User: The target is the actinomycete flavin reductase RutF, an NADH-FMN oxidoreductase of the DIM6/NTAB family: MAERFRAAFRNHPAGVAVVTADDGTGPAGLTATSVVSVSAEPALLAFSVSARSSAAPCLTRAGSVVVHLLGAGGLDLARRFATGGIDRFAAPVRWTRLPTGEPLLFGVDSWLRGPVADRVAAGDATVVIVRVEQVGLGVRTGPPLVYRDRSWYALGDAAALT

The starting design is an 86-residue minibinder: SKKRKRRKRYQRINVEASNEFNEAMQELLKEGEPEKLNEKFIKEFIERYIKAEGLEGEEDLEELKEEMFKFMKTMRDVALDNYYRQ

A model of the two together, with the target as the first chain:
């Protein structure tokens, strides 16, 4: 079943985000292709965290998170936060802390910050619901970054069907 | 309990103010005027917001302004970095 499930999703395109948090033990973050807009009023988003992720201990405990939505200029961030066995926050990654404690990454198209509203155990993952309180809209770093079939794409205007 | 309720209200005010600040900041960036996003701009935005929302009488007004400034400065720093990387 698991191989059939992964095979079915392999060609399904996903937007790319990096989720960051700090539960008091230091900055943590991971690349997520599961971020979904749930509701506009109240503003809610969701994403899933695999128990296998090195960021899972922090993300399952942190009271609040930042979700960074990436354009193509964020490809290096997307790769870095998907790589295990490294200090994801070491130079040359540029980041700061919000006054509320969450790591905030530079070089992203936009970011959303808020407290975790709920967590739901879901097999080998946790679904995290975030009540969005702050939104930083930035200058786009390029076309949208898309993940599909183990590859990264920039969704340029030439791909538009209208 | 009064202090706790006031802190929660200030958090909501800060949230709303930071979102409006982002809109003002993006308008300046669209107009190609990133040099105007200095600390003076942030402080002037906060003063206008305080006046517009009728917050001049708040008991901990200076604390509220300081928290607003910290958040807005962080937002500005990230936005300017993104702007100049284009």
């Amino acid at each position: 079943m698991a191989e059939r499930f992964r095979a079915a999703f392999r060609n399904h395109p996903a937007g790319v985000a990096v989720v960051t948090a700090d539960d008091g033990t230091g900055p943590a973050g991971l690349t997520a292709t599961s971020v979904v807009s749930v509701s506009a009023e109240p503003a809610l988003l969701a994403f899933s965290v695999s128990a296998r992720s090195s960021a899972a201990p922090c993300l399952t405990r942190a009271g609040s998170v930042v979700v960074h939505l990436l354009g193509a200029g964020g490809l290096d961030l997307a790769r870095r936060f998907a790589t295990g066995g490294i200090d994801r926050f070491a130079a040359p990654v540029r980041w700061t802390r919000l006054p509320t404690g969450e790591p905030l990454l530079f070089g992203v198209d936009s970011w959303l910050r808020g407290p975790v509203a709920d967590r739901v155990a879901a097999g080998d993952a946790t679904v995290v619901i975030v009540r969005v309180e702050q939104v930083g809209l930035g200058v786009r770093t390029g076309p949208p970054l898309v993940y599909r079939d183990r590859s990264w794409y920039a969704l340029g205007d030439a791909a538009a069907l209208t | 309990s009064k202090k706790r309720k006031r802190r929660k209200r200030y958090q909501r005010i800060n949230v709303e103010a930071s979102n409006e600040f982002n809109e003002a900041m993006q308008e300046l960036l669209k107009e190609g005027e990133p040099e105007k996003l200095n600390e003076k701009f942030i402080k002037e935005f906060i003063e206008r917001y305080i006046k517009a929302e009728g917050l001049e009488g708040e008991e901990d007004l200076e604390e509220l302004k300081e928290e607003m400034f910290k958040f807005m400065k962080t937002m500005r720093d990230v936005a300017l970095d993104n702007y100049y990387r284009q």

Where does it sit?

Advisor: Its first helix follows the target strand from E133 to G136, while its third covers target L98, L104, F106 and W111 and reaches the loop around V139. All structures and binding effects here are computed predictions, not experimental findings.

User: With that design as the reference, what does N to Y at position 22 do?

Advisor: It is predicted to weaken binding. Binder N22 rests on target G136, and tyrosine also reaches L137. However, binder N19 and N82 lose hydrogen bonds to the target backbone at V135 and V108, and binder Y83 leaves target V139. The bulky ring may shift the whole binder.

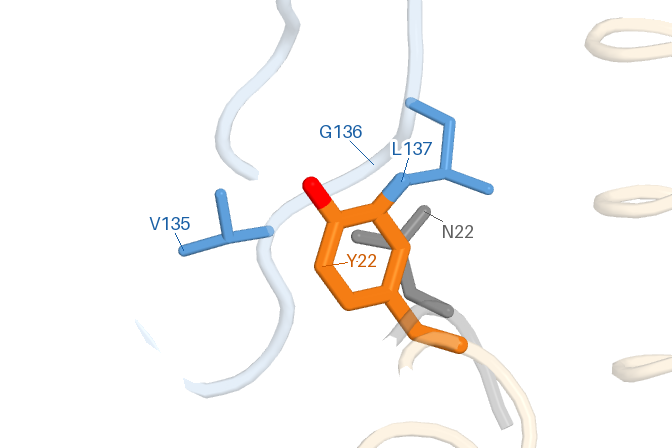
N to Y at position 22 beside target V135, G136 and L137, with the old side chain gray, the new one orange and target residues blue. Throughout, dashed lines are the polar contacts of just the one model drawn; some don't hold up in repeat predictions, and the text doesn't count them.

User: And Y to H at position 83?

Advisor: Predicted binding is about the same, so the reference stays. Tyrosine lies against target V139 and histidine only grazes it, suggesting that this contact contributes little.

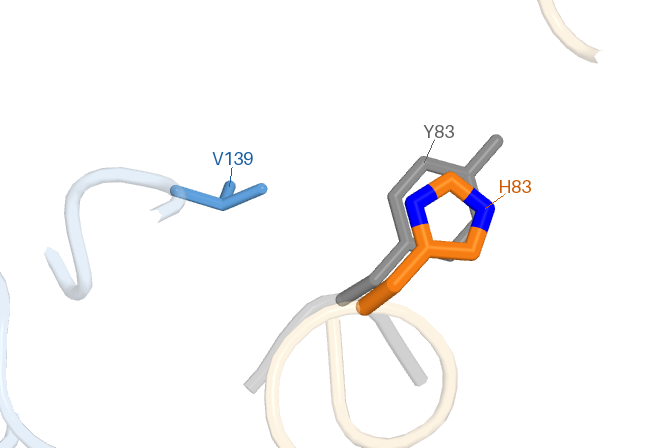
Y to H at position 83, with target V139.

User: What about Q to V at position 26?

Advisor: This variant is predicted to bind more tightly and becomes the reference. Valine keeps glutamine's contact with target L137 but gives up the hydrogen bond to its backbone. A compact nonpolar side chain may suit the neighboring leucine better than a flexible polar one.

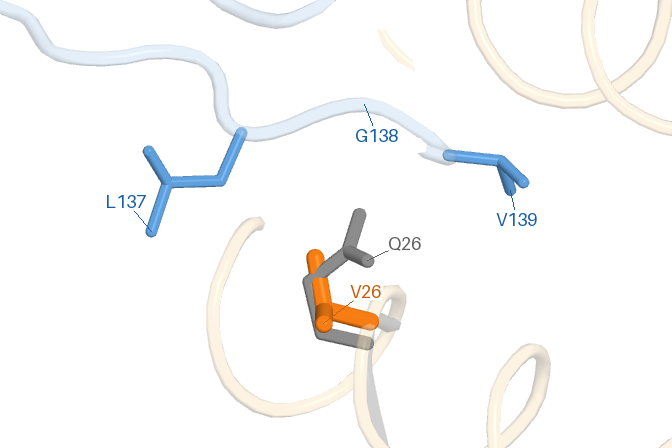
Q to V at position 26, with target L137, G138 and V139.

User: How does N to Q at position 19 fare?

Advisor: Predicted binding is weaker. Binder N19 hydrogen-bonds to the target backbone at E133 and V135. Glutamine keeps the V135 bond and touches target Q134, but loses the E133 bond, while binder V15 slips off Q134. The extra carbon probably puts the amide out of register with the strand.

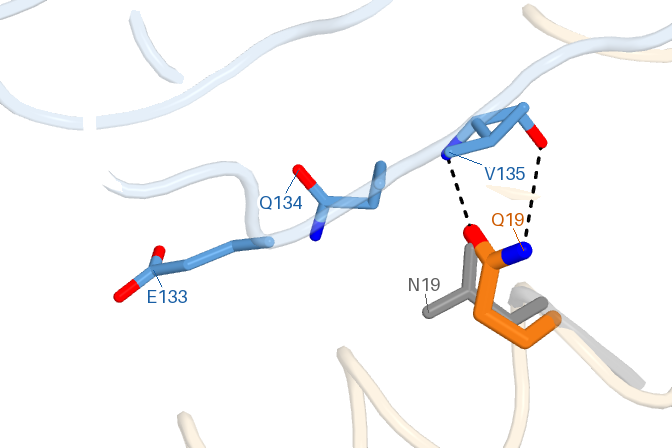
N to Q at position 19, with target E133, Q134 and V135.

User: And V to H at position 15?

Advisor: It leaves predicted binding essentially unchanged and is not kept. Histidine touches target E133 and Q134, as valine does, and adds a hydrogen bond to E133. Binder N82 also trades a backbone bond at target V139 for one at G107. The histidine's bond may merely repay the cost of displacing water.

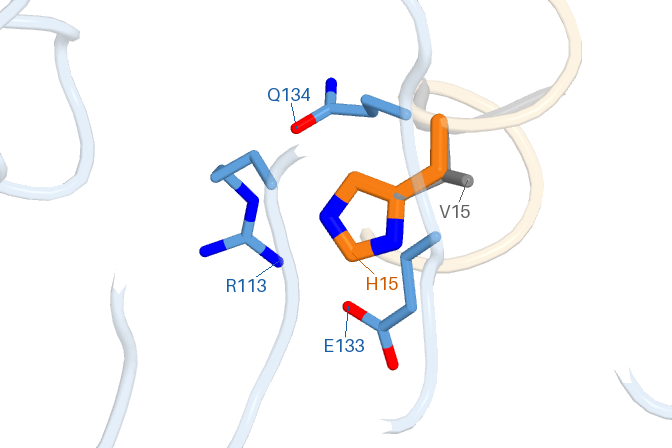
V to H at position 15, with target R113, E133 and Q134.

User: What happens with V to K at position 78?

Advisor: The variant is predicted to bind far more weakly. Binder V78 nestles against target L104 and F106, whereas with lysine the binder has no reliable placement. Burying a charge in that hydrophobic patch is the likely problem.

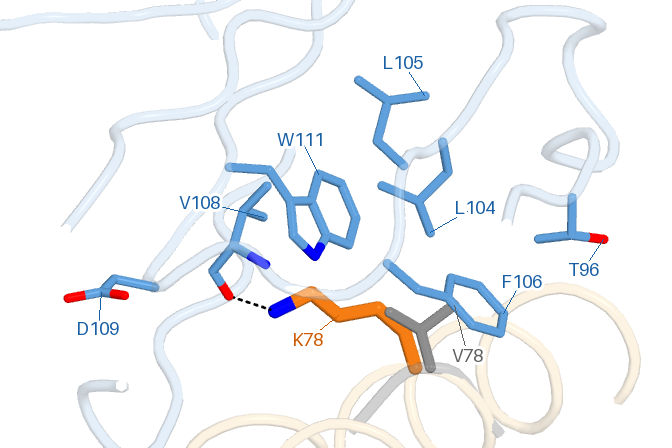
V to K at position 78, with target L104, F106 and W111.

User: What about N to P at position 19, N to T at position 22 and Q to N at position 86 together?

Advisor: Predicted binding is much weaker. In the reference, binder N19 and N22 bond to the target backbone and Q86 touches target V139; the variant's contacts are too uncertain to describe. Proline lacks the side-chain amide and can distort a helix, making it a plausible cause, though its effect is not isolated.

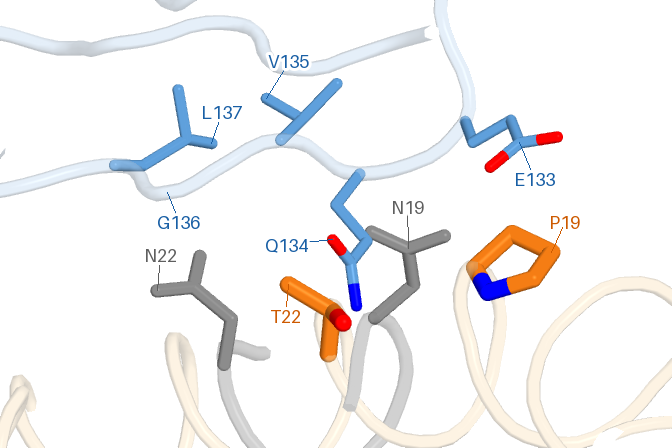
N to P at position 19 and N to T at position 22, overlaid on the reference pose beside target E133 to L137.

User: And S to D at position 18, N to M at position 22 and N to M at position 82?

Advisor: Together they are predicted to weaken binding greatly, and no convincing complex emerges. Binder S18 hydrogen-bonds to target Q134, and binder N22 and N82 to the backbone of target L137 and V139. Methionine cannot replace those backbone bonds, which may contribute, but the blame cannot be divided.

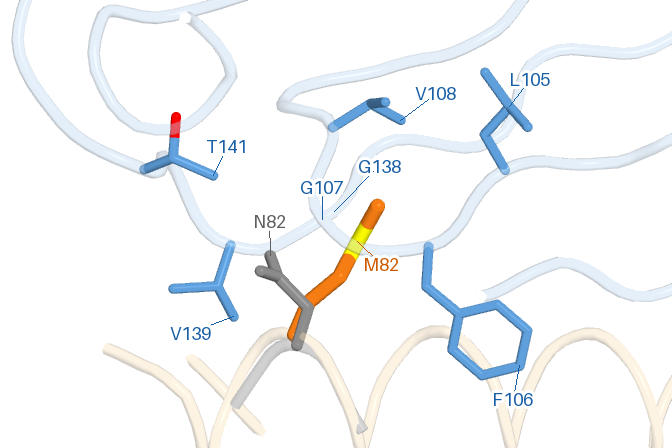
N to M at position 82, overlaid on the reference pose near target G107, V108 and V139.

User: What does Y to R at position 83 do?

Advisor: It is predicted to weaken binding. Either side chain only brushes target V139 here, so the local contact explains little. Elsewhere, binder T74 loses target L98, and binder N82 moves from target V139 to G107.

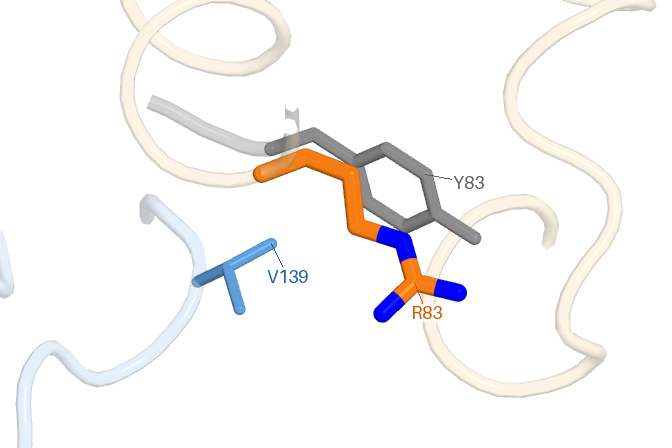
Y to R at position 83, with target V139.

User: And N to L at position 22?

Advisor: Predicted binding is far weaker. Binder N22 sits on target G136 and bonds to the L137 backbone, while the leucine variant cannot be placed with confidence. Leucine is similar in size but nonpolar, which suggests that this exposed backbone needs a polar partner.

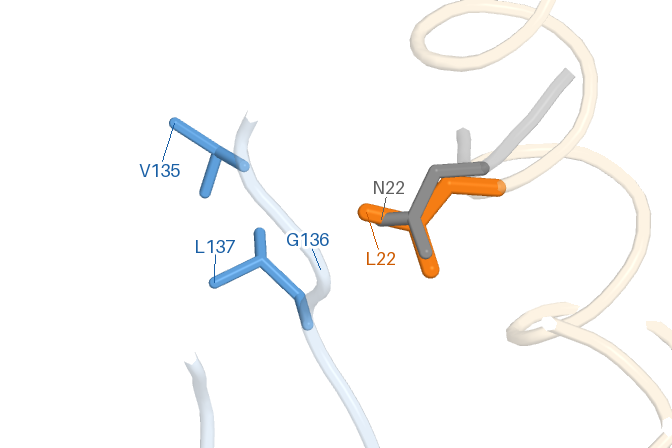
N to L at position 22, with target V135, G136 and L137.

User: How about V to P at position 78, D to H at position 81 and Q to K at position 86?

Advisor: This variant is predicted to bind much more weakly, with no dependable bound arrangement. The replacements remove the valine on target L104 and F106, the aspartate salt-bridged to target R94, and the glutamine against target V139. Proline may also disrupt the third helix, but the effects cannot be separated.

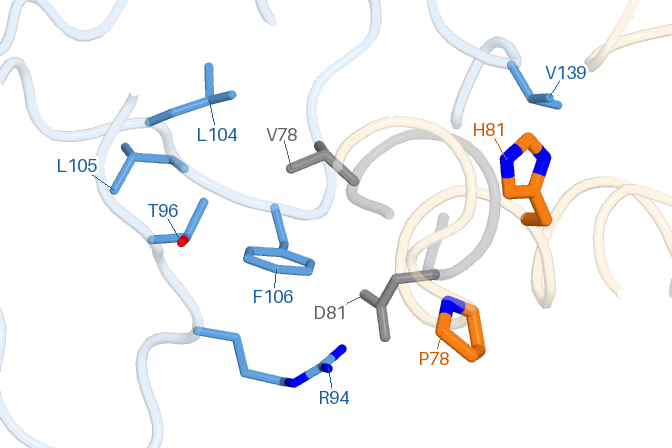
V to P at position 78 and D to H at position 81, overlaid on the reference pose near target R94, L104 and F106.

User: What about E to Y at position 67?

Advisor: It is predicted to strengthen binding, so Y67 joins V26 in the reference. Glutamate has no lasting target contact, whereas tyrosine lightly touches target P99 and T100. Binder Q11 also gains contact with T100 and a hydrogen bond to target Q134, so the benefit may be partly indirect.

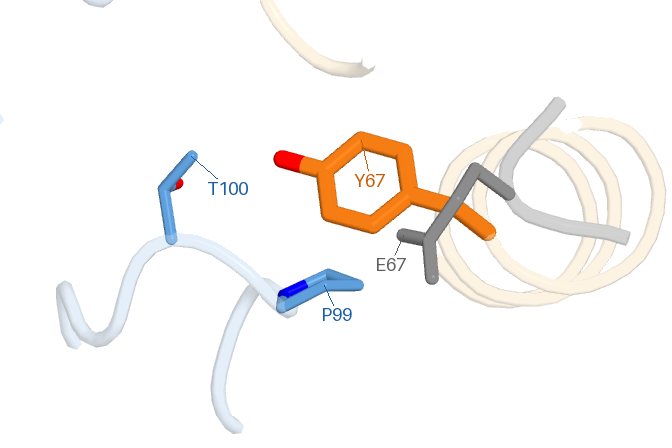
E to Y at position 67, with target P99 and T100.

User: And N to E at position 19?

Advisor: Predicted binding is much weaker. Glutamate loses asparagine's bonds to target E133 and V135 and finds no stable substitute. Binder N22 also leaves target G136, although binder Q86 gains a bond to the target's R140 backbone. Unlike an amide, a carboxylate cannot donate a hydrogen bond, which probably compounds the extra length.

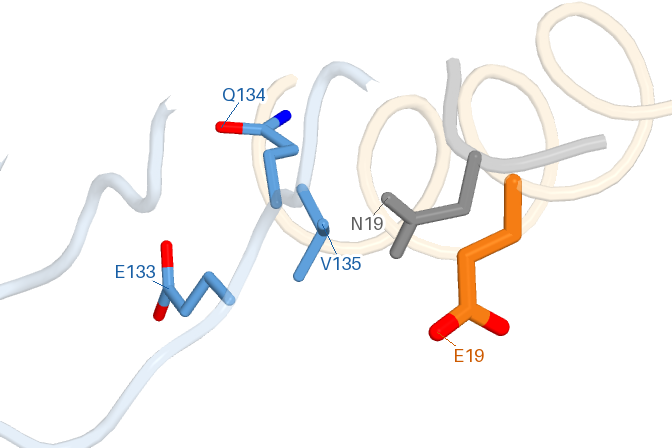
N to E at position 19, with target E133, Q134 and V135.

User: What of Y to Q at position 67, N to H at position 82 and Q to V at position 86?

Advisor: The combination is predicted to bind more weakly. Binder H82 touches target D109 instead of bonding to the V108 and V139 backbone, and positions 67 and 86 lose their light loop contacts. Binder Q11 and T74 also lose their partners. Any of these losses could contribute.

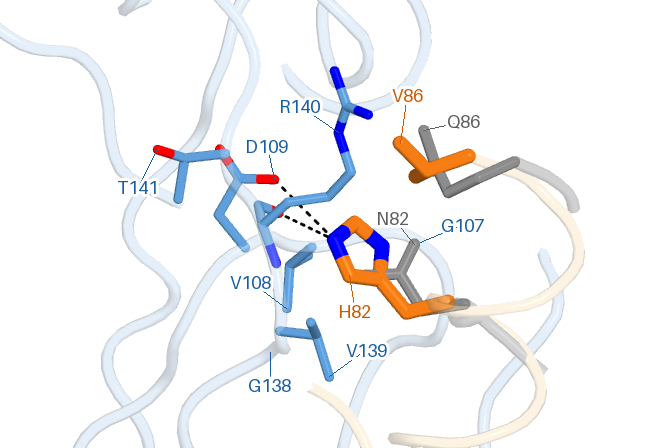
N to H at position 82 and Q to V at position 86, with target V108, D109, V139 and R140.

User: And Q to E at position 11, N to D at position 22 and D to Y at position 81?

Advisor: Predicted binding is stronger, and this variant becomes the reference. Binder E11 stays on target T100 but loses the Q134 bond. Binder D22 stays on target G136 and makes an L137 backbone bond absent from the preceding reference. Binder Y81 exchanges the salt bridge to target R94 for packing across R94, F106 and G107.

Binder Y67, D77 and N82 also settle against target P99, F106 and V139, respectively. Binder V26 leaves target L137, and binder R85 no longer sits near the like-charged target R94. Broader packing and less repulsion may explain the gain, but no single replacement can be credited.

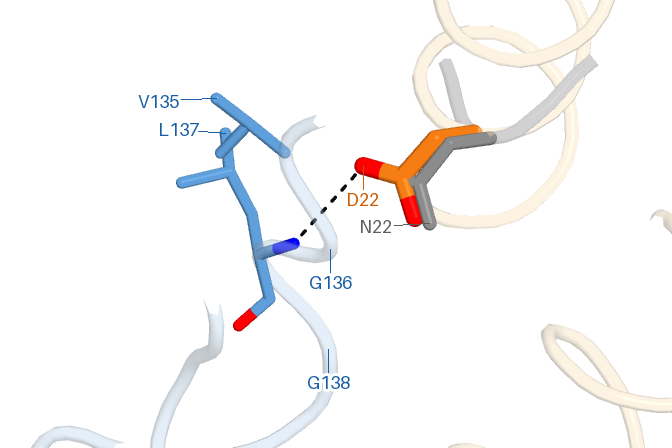
N to D at position 22, with target G136, L137 and G138.

User: Which design is best overall?

Advisor: This latest reference, which is predicted to bind far more tightly than the start: SKKRKRRKRYERINVEASNEFDEAMVELLKEGEPEKLNEKFIKEFIERYIKAEGLEGEEDLEELKEYMFKFMKTMRDVALYNYYRQ

It carries E11, D22, V26, Y67 and Y81.

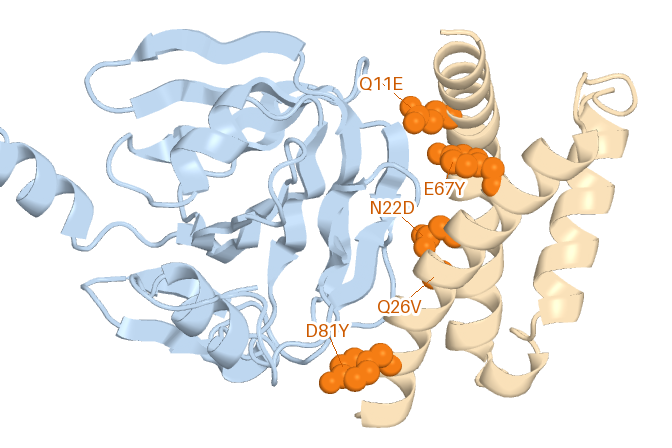
The final complex, with the target pale blue, the binder pale orange and side chains that differ from the start as orange spheres.

User: What does this target want from a binder?

Advisor: The predictions favor short polar side chains facing its exposed backbone: asparagine at binder position 19, asparagine or aspartate at 22, and probably asparagine at 82, which changes only in combinations. They favor nonpolar cover for target L98, L104, F106 and W111, supplied by binder F71, M75 and V78. Around that core, they favor valine at binder position 26, tyrosine at 67 and, less certainly, tyrosine at 81.

Histidine is tolerated at binder positions 15 and 83. The choices to avoid are longer side chains at 19, leucine or tyrosine at 22, lysine at 78, arginine at 83 and probably proline within either contacting helix.